# Shaping a minibinder for a barstar-like protein

The target is a Streptomyces protein containing a barstar (barnase inhibitor) domain, and the sequence used here may cover just one domain of it.

Target sequence: MTGFKSGLTWVRGDEIYSLASSVARQGYCVYSMTTAGGTGRAAFFNAVRAVLPLDPPVVGSQSLDALSDSLWGGIYSTDDQKLAIIWEDSLHFFEDSPEGFEDACSVLAEVAESLADETFTVGRPKQVRVFVSRE

The binder is an 84-residue helical minibinder that starts as: GKEELRKLLDETYDFILDLYEKHVKNNPNVSEEDKKKVRRILKDVKERGSRYLNDPMVEPLAKIIPNYAERMARAVIQIVKKGQ

Structure prediction before any mutation:
Amino acid sequence: MTGFKSGLTWVRGDEIYSLASSVARQGYCVYSMTTAGGTGRAAFFNAVRAVLPLDPPVVGSQSLDALSDSLWGGIYSTDDQKLAIIWEDSLHFFEDSPEGFEDACSVLAEVAESLADETFTVGRPKQVRVFVSRE
Amino acid sequence: GKEELRKLLDETYDFILDLYEKHVKNNPNVSEEDKKKVRRILKDVKERGSRYLNDPMVEPLAKIIPNYAERMARAVIQIVKKGQ
């Protein structure tokens, strides 16, 4: 298999809430996350901690590097080969904090790209798709 | 502590640099893509390592940093093995 579909996929804000069932039918393990009306870095960390696997856990730090490395480890440790992260309310986050949104998306995109890499995964790559909205 | 994590990151960088210079940089069996990947890893260990060590909350990172360092070293080892 030479092509993994990893990285960010941009979805309209009014379409993202209905995406989980179709993505699950394509064989993806689906993680739906919400920042629950928060738009700061702490809200993003809370959203990730609530639903996404972290290994080791991120405690007491708001380092985006630490979150990236922890999320990488957490996803790598699962048995699933195809995973989807759906950030359902990301449009609200983008509209309020576009710079914070860009930082959050960079974390998710970089983790997905690294997990698709044969070298970084020691021959056990994963297909990780990330669905977010900015319109 | 912080000083032990600094030593680990410095040793990881030096280890990867040594592998790069001895087994990757001028090795015709290693692709240009893989050579670039090792150079990017060296840059990342230096830059991310500095950010980790300058974080005022570095102690909570005591398990994350060694795992990151090991992951980077293993990636380079795989490239070296492919070029043998």
């Amino acid at each position: 298999m030479t092509g993994f579909k990893s990285g960010l996929t941009w979805v309209r804000g009014d379409e993202i809430y209905s995406l989980a069932s179709s993505v699950a039918r394509q064989g993806y393990c689906v993680y739906s996350m919400t920042t629950a009306g928060g738009t700061g870095r702490a809200a993003f960390f809370n959203a990730v901690r609530a639903v996404l696997p972290l290994d080791p856990p991120v405690v007491g730090s708001q380092s985006l590097d630490a979150l990236s490395d922890s999320l990488w480890g957490g996803i790598y440790s699962t048995d699933d080969q195809k995973l989807a992260i759906i950030w359902e309310d990301s449009l609200h986050f983008f509209e309020d904090s576009p710079e914070g949104f860009e930082d959050a998306c960079s974390v998710l995109a970089e983790v997905a790209e690294s997990l698709a890499d044969e070298t970084f995964t020691v021959g056990r790559p994963k297909q990780v798709r990330v669905f977010v909205s900015r319109e | 502590g912080k000083e032990e994590l600094r030593k680990l990151l410095d040793e990881t960088y030096d280890f990867i640099l040594d592998l790069y210079e001895k087994h990757v940089k001028n090795n015709p069996n290693v692709s240009e893509e893989d050579k670039k990947k090792v150079r990017r890893i060296l840059k990342d260990v230096k830059e991310r390592g500095s950010r980790y060590l300058n974080d005022p909350m570095v102690e909570p990172l005591a398990k994350i940093i060694p795992n990151y360092a090991e992951r980077m070293a293993r990636a380079v080892i795989q490239i070296v093995k492919k070029g043998q």

The site on the target centres on a helix carrying D65, A66, D69 and W72. It also takes in a loop containing P56 and a patch formed by D117, T119, F120 and V122. The binder meets this surface mainly with its second and third helices.

All structures and outcomes here are computed predictions, with no affinity measurements behind them. Each mutant is made from the working design, the best binder so far, and compared with it. Mutations always refer to the binder.

## Around the target's F120

Does the binder bind better with M57→N, L61→M and M72→W? No, it is predicted to bind far worse. Binder loop residues M57 and L61 only graze the target, while M72, in helix 3, rests on target F120. The mutant has no reliable pose. Tryptophan may be too bulky beside F120, but the three effects cannot be separated.

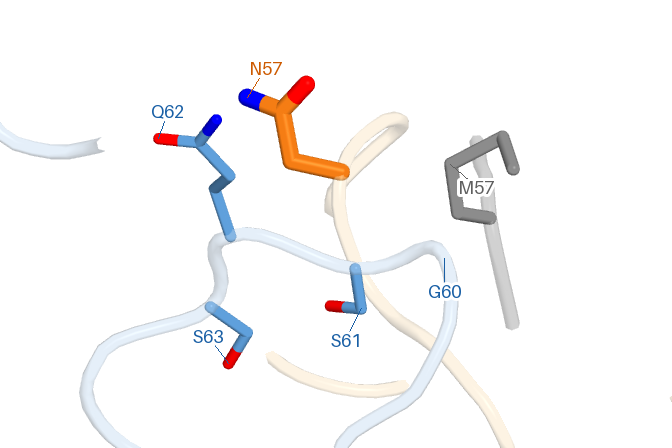
M57→N overlaid on the earlier pose near target G60, S61 and S63, with the old side chain gray, the new one orange and target residues blue. Each close-up shows one of several predicted models, with close polar atoms joined by dashes; the description keeps to bonds found in a majority of the models.

Is I41→F harmful or helpful to the complex? Very harmful, according to the prediction. Binder I41, in helix 2, lies against target F120, and this mutation alone leaves no dependable binding mode. Both side chains are hydrophobic, so the trouble is probably size or shape.

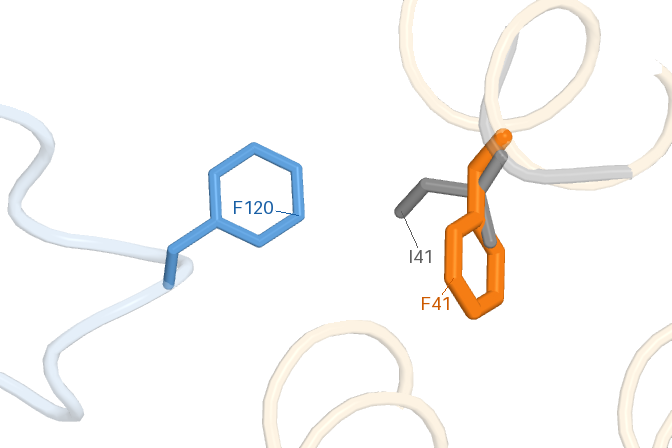
I41→F overlaid on the earlier pose beside target F120.

## The binder's loop and the helix that follows

In what direction, if any, would L61→H move binding? Upward, in the prediction. Where leucine only brushes target S61 and A66, histidine sits against target V58, V59 and A66 and hydrogen-bonds to the V59 backbone. Binder M57 and P60 also settle onto V59. A compact ring with polar nitrogens seems suited to a loop offering both greasy side chains and an accessible backbone. This mutant becomes the working design.

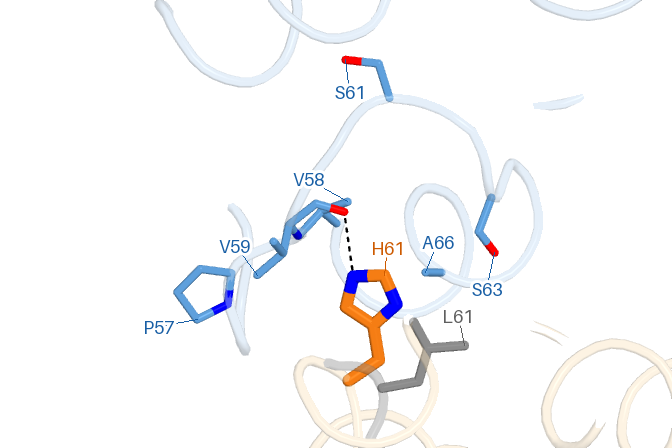
L61→H among target V58, V59, S61 and A66.

Can you tell whether H61→W affects binding? It seems to: predicted binding weakens. Tryptophan lies against target S63 and A66, giving up V58, V59 and the backbone hydrogen bond. Binder M57 and P60 lose V59 too. The larger ring apparently cannot occupy histidine's niche.

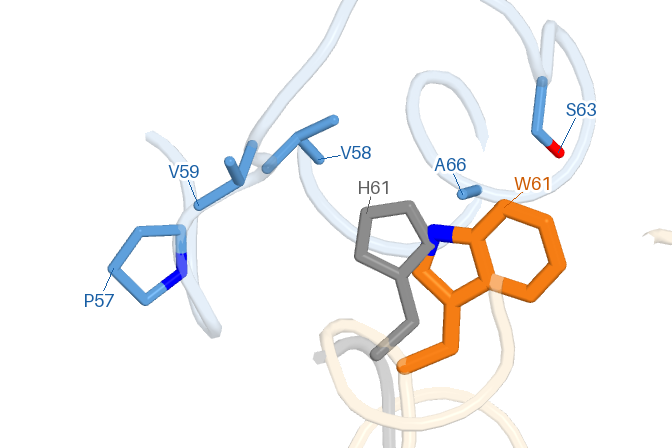
H61→W with target V58, V59, S63 and A66.

After A69→I, how well does the binder bind? Probably less well than before, the prediction says. Neither residue at this helix 3 position makes steady contact with the target, and binder K37 even gains a contact with target T119. The contacts do not explain the loss.

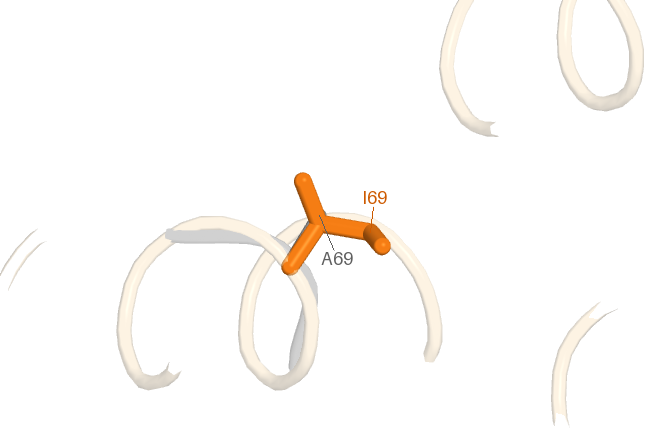
A69→I, with no target residue close enough to be drawn.

## The target's acidic helix and its surroundings

Does the binder bind better with R48→N, K63→Y and Y68→N? No, modelled binding is far worse. In the working design, R48 forms salt bridges with target D65 and D69, K63 leans on target P56, and Y68 covers D69. The mutant cannot be placed with confidence. Short, neutral asparagines plausibly serve the acidic helix poorly, though no single mutation can be blamed.

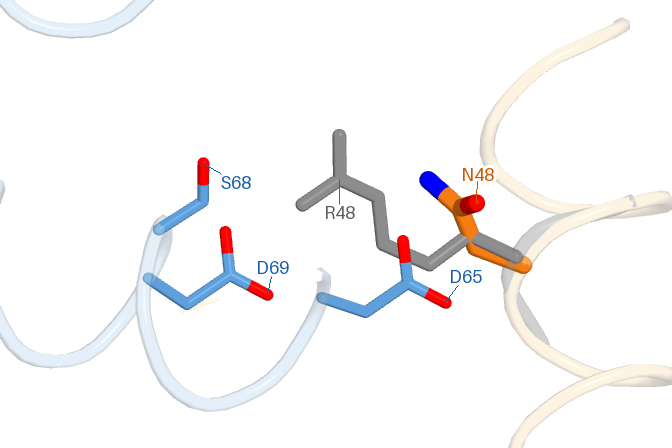
R48→N overlaid on the earlier pose near target D65, S68 and D69.

Are E21→L, P66→E and M72→Q together harmful or helpful? Helpful, as computed. Binder positions 21 and 66 have no lasting target contact before or after, and Q72 only skims target F120, where methionine was packed. Elsewhere, binder R48 gains a salt bridge with target E110, and binder I64 reaches target V58. Removing a proline might let helix 3 settle differently, but the credit belongs to the set. All three mutations enter the working design.

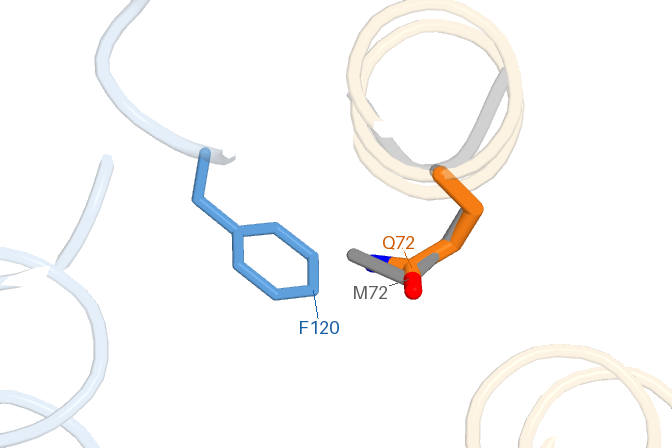
M72→Q beside target F120.

## Along the target's V58 and V59

Which way, if any, would H61→F move binding? Downward, by prediction. Like tryptophan, phenylalanine rests on target S63 and A66 and leaves V58 and V59. Binder M57 also loses V59, and binder R48 loses its bridges to target D65 and E110. Phenylalanine is fairly close to histidine in size, which suggests that the ring's polarity matters.

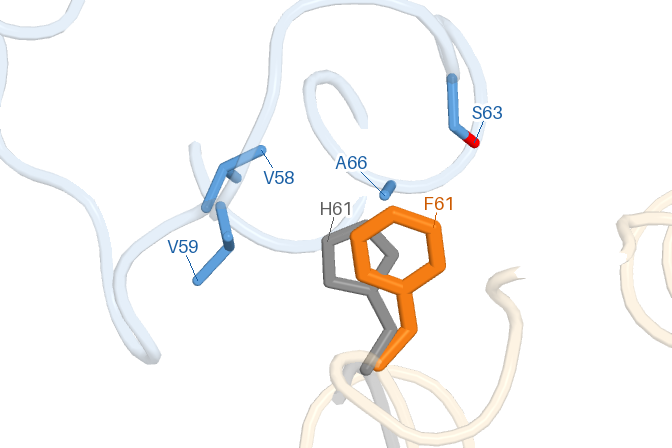
H61→F with target V58, V59, S63 and A66.

Do M57→L, P60→E and Q78→A affect binding? They don't appear to: the prediction is about level, and the working design stays. The new binder residues L57 and E60 still lie against target V59, suggesting that these positions accept varied side chains. Binder Q78 has only glancing contacts to lose, and I64 slips off target V58 without evident net cost.

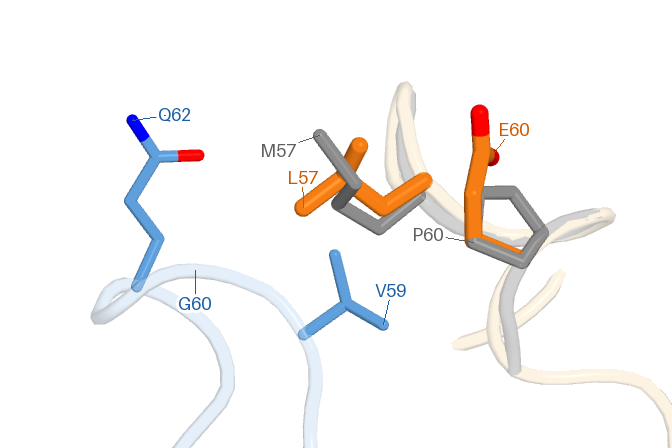
M57→L and P60→E near target V59, G60 and Q62.

## The salt bridges

After R48→Y, R71→A and Q72→H, how well does the binder bind? It is expected to bind far less well. Both binder arginines pair with target D69, and R71 also lies against target W72, whereas binder Q72 hardly meets the target. No credible pose remains. Losing positive charge opposite an acidic helix is a likely cause.

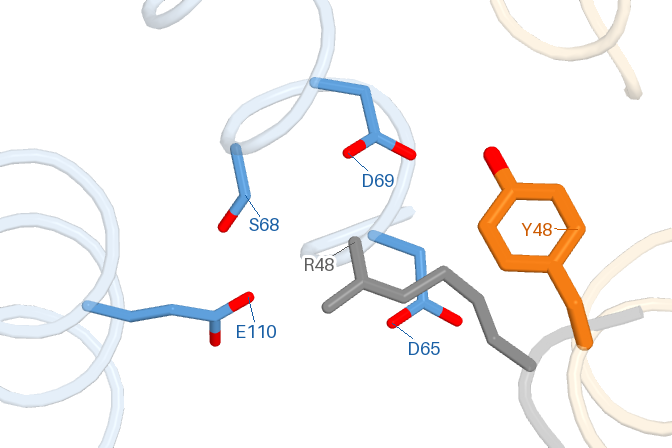
R48→Y overlaid on the earlier pose near target D65, D69 and E110.

Does the binder bind better with K37→L, R48→K and K63→V? No, predicted binding is about the same, and the mutations are not kept. Binder position 37 trades a salt bridge with target D117 for packing against target F120. Binder K48 still touches target D65 and bridges to D69, though the bridges to D65 and E110 go. Binder V63 keeps target P56, while I64 and A75 shed some packing. In this combination, lysine seems to supply enough of what arginine offers.

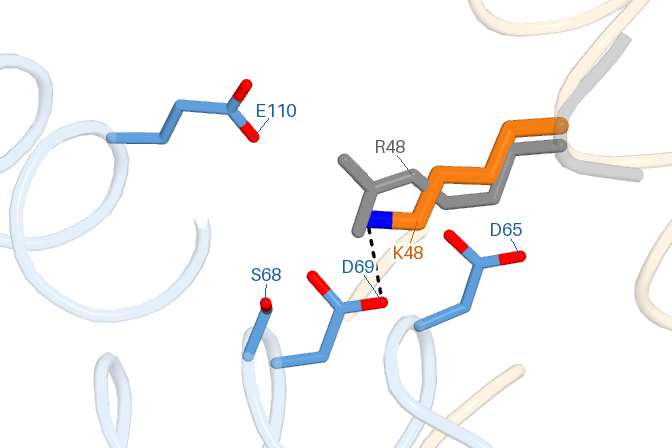
R48→K with target D65, D69 and E110.

## The flanks of the site

Is H61→N harmful or helpful to the complex? It is predicted to be very harmful. Asparagine just brushes target P57, losing histidine's packing and its bond to the target V59 backbone. Binder R48 also loses target E110. A polar side chain alone is apparently not enough here.

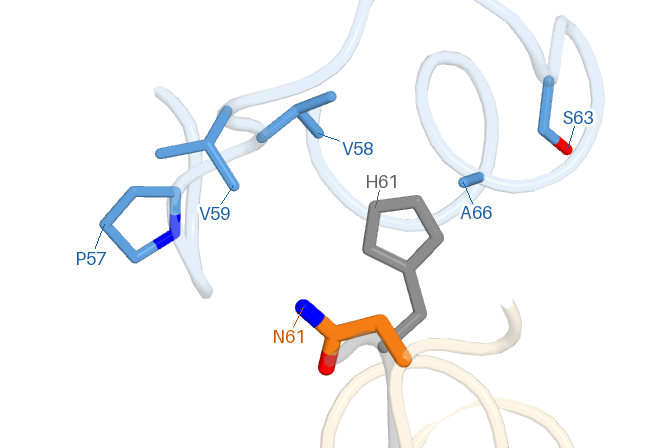
H61→N with target P57, V58, V59 and A66.

In what direction would Q78→Y move binding? In neither; computed binding stays put, as does the working design. Glutamine, late in helix 3, scarcely reaches target T119 and V122. Tyrosine lies across target E118, T119, V122 and G123 and hydrogen-bonds to E118, while binder I64 loses target V58. More contact at the rim need not make a better design.

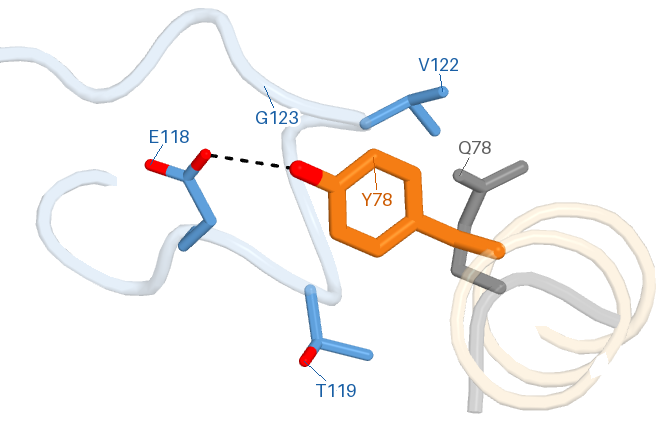
Q78→Y against target E118, T119, V122 and G123.

## The face of the binder's third helix

Can you tell whether R48→Y, I64→V and I79→T affect binding? They seem to: modelled binding weakens sharply. In the working design, R48 supplies salt bridges, I64 nestles among target P56, V58, A66, D69 and S70, and I79 touches target T119. The mutant has no trustworthy pose. Lost charge and reduced hydrophobic packing could both contribute.

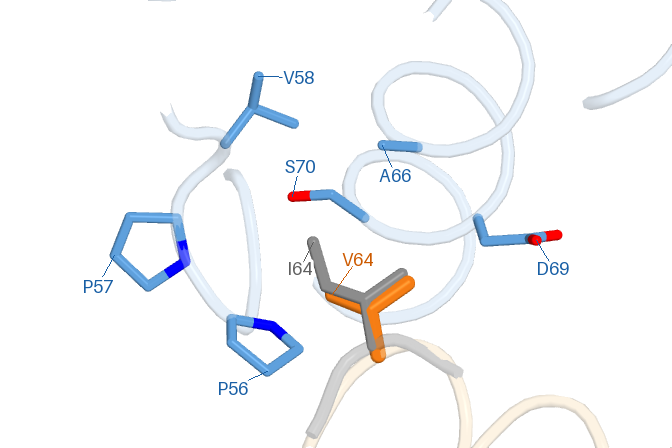
I64→V overlaid on the earlier pose among target P56, V58, A66, D69 and S70.

After H61→E, N67→F and R71→H, how well does the binder bind? Far less well, the prediction suggests. Binder E61 keeps target V58 and V59 and bonds to the backbone of V59 and G60, but leaves A66. Binder F67 covers target P56, W72 and G73, where asparagine only grazed P56. Binder H71 meets target W72, Y76 and the F120 backbone but forms no salt bridge with D69, and binder R48 loses its bridges to target D65 and E110. A less positive face against an acidic site may outweigh the added contacts.

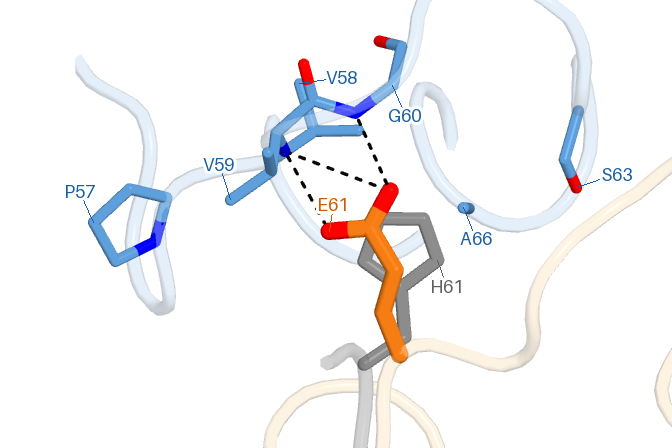
H61→E with target V58, V59, G60 and A66.

Does the binder bind better with D55→G, R71→T and A75→S? No, far worse by prediction, with no reliable pose. Binder loop residue D55 merely skims target S63, but R71 pairs with target D69, and A75 fits against target T119 and F120. Losing R71 is again a suspect, although a looser loop or a hydroxyl beside F120 could also hurt.

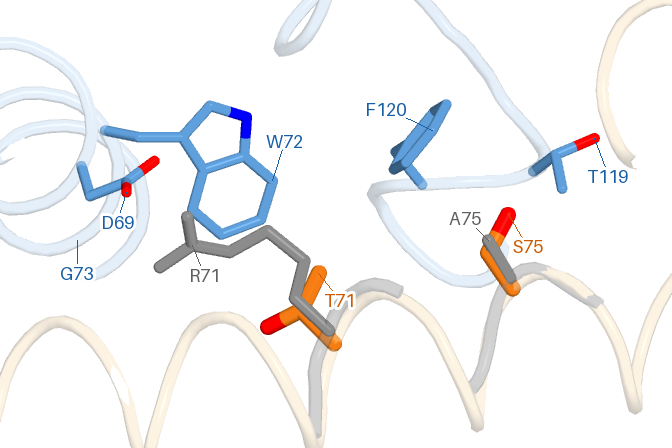
R71→T and A75→S overlaid on the earlier pose near target D69, W72, T119 and F120.

Is Q78→T harmful or helpful? Neither; it is predicted to be roughly neutral and is not carried forward. Like glutamine, threonine only brushes target T119. Binder K37 gains a hydrogen bond to T119, while binder I64 loses target V58. Position 78 again looks tolerant.

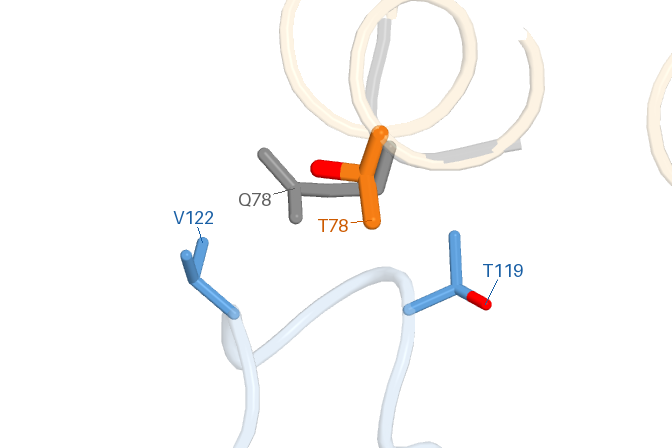
Q78→T near target T119 and V122.

Which way would I41→F, K63→I and I64→F move binding? Steeply downward, as modelled. Each new side chain keeps its predecessor's target partners, and binder H61 loses its packing against target V59, so the contacts explain little of so large a drop. I41→F was very damaging alone in the starting design and may be here too, which leaves the other two mutations unresolved.

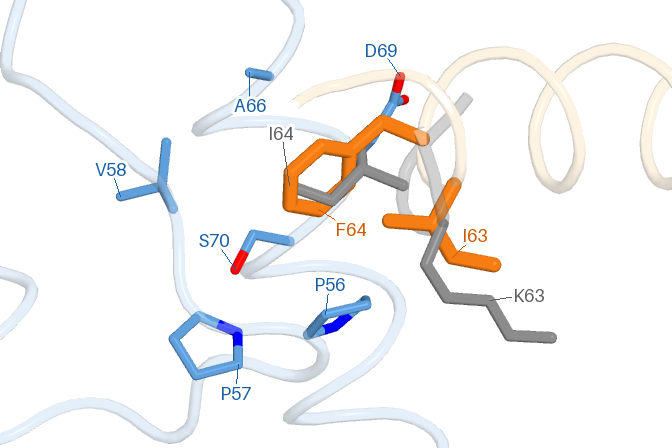
I64→F and K63→I near target P56, V58, A66, D69 and S70.

## The whole interface

The best design carries E21→L, L61→H, P66→E and M72→Q. It is predicted to bind far better than the start, with a confidently modelled interface.

Final sequence: GKEELRKLLDETYDFILDLYLKHVKNNPNVSEEDKKKVRRILKDVKERGSRYLNDPMVEPHAKIIENYAERQARAVIQIVKKGQ

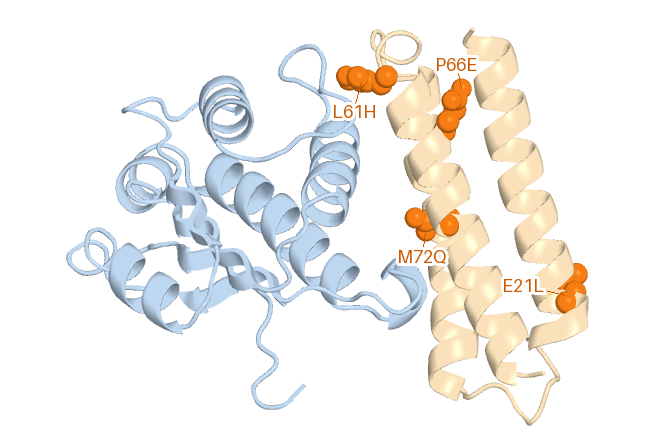
The final complex, with the target pale blue, the binder pale orange and the side chains that differ from the start as orange spheres.

The predictions favor positive charge opposite the target's D65 and D69, supplied by binder R48, R51 and R71, with Y52 and Y68 packed alongside. Lysine at binder position 48 is tolerated in one combination. Every mutant that removes the charge at 48 or 71 fares far worse, though each carries other mutations too.

At binder position 61 they favor histidine, which combines packing against target V58, V59 and A66 with a backbone hydrogen bond. Tryptophan, phenylalanine and especially asparagine are best avoided there.

The favored design also keeps aliphatic side chains at its packing sites: binder I64 between the target's loop and acidic helix, and binder I41, A75 and I79 against target T119 and F120. Binder positions 57, 60 and 78 appear permissive, while the predictions argue against enlarging binder I41 to phenylalanine or A69 to isoleucine.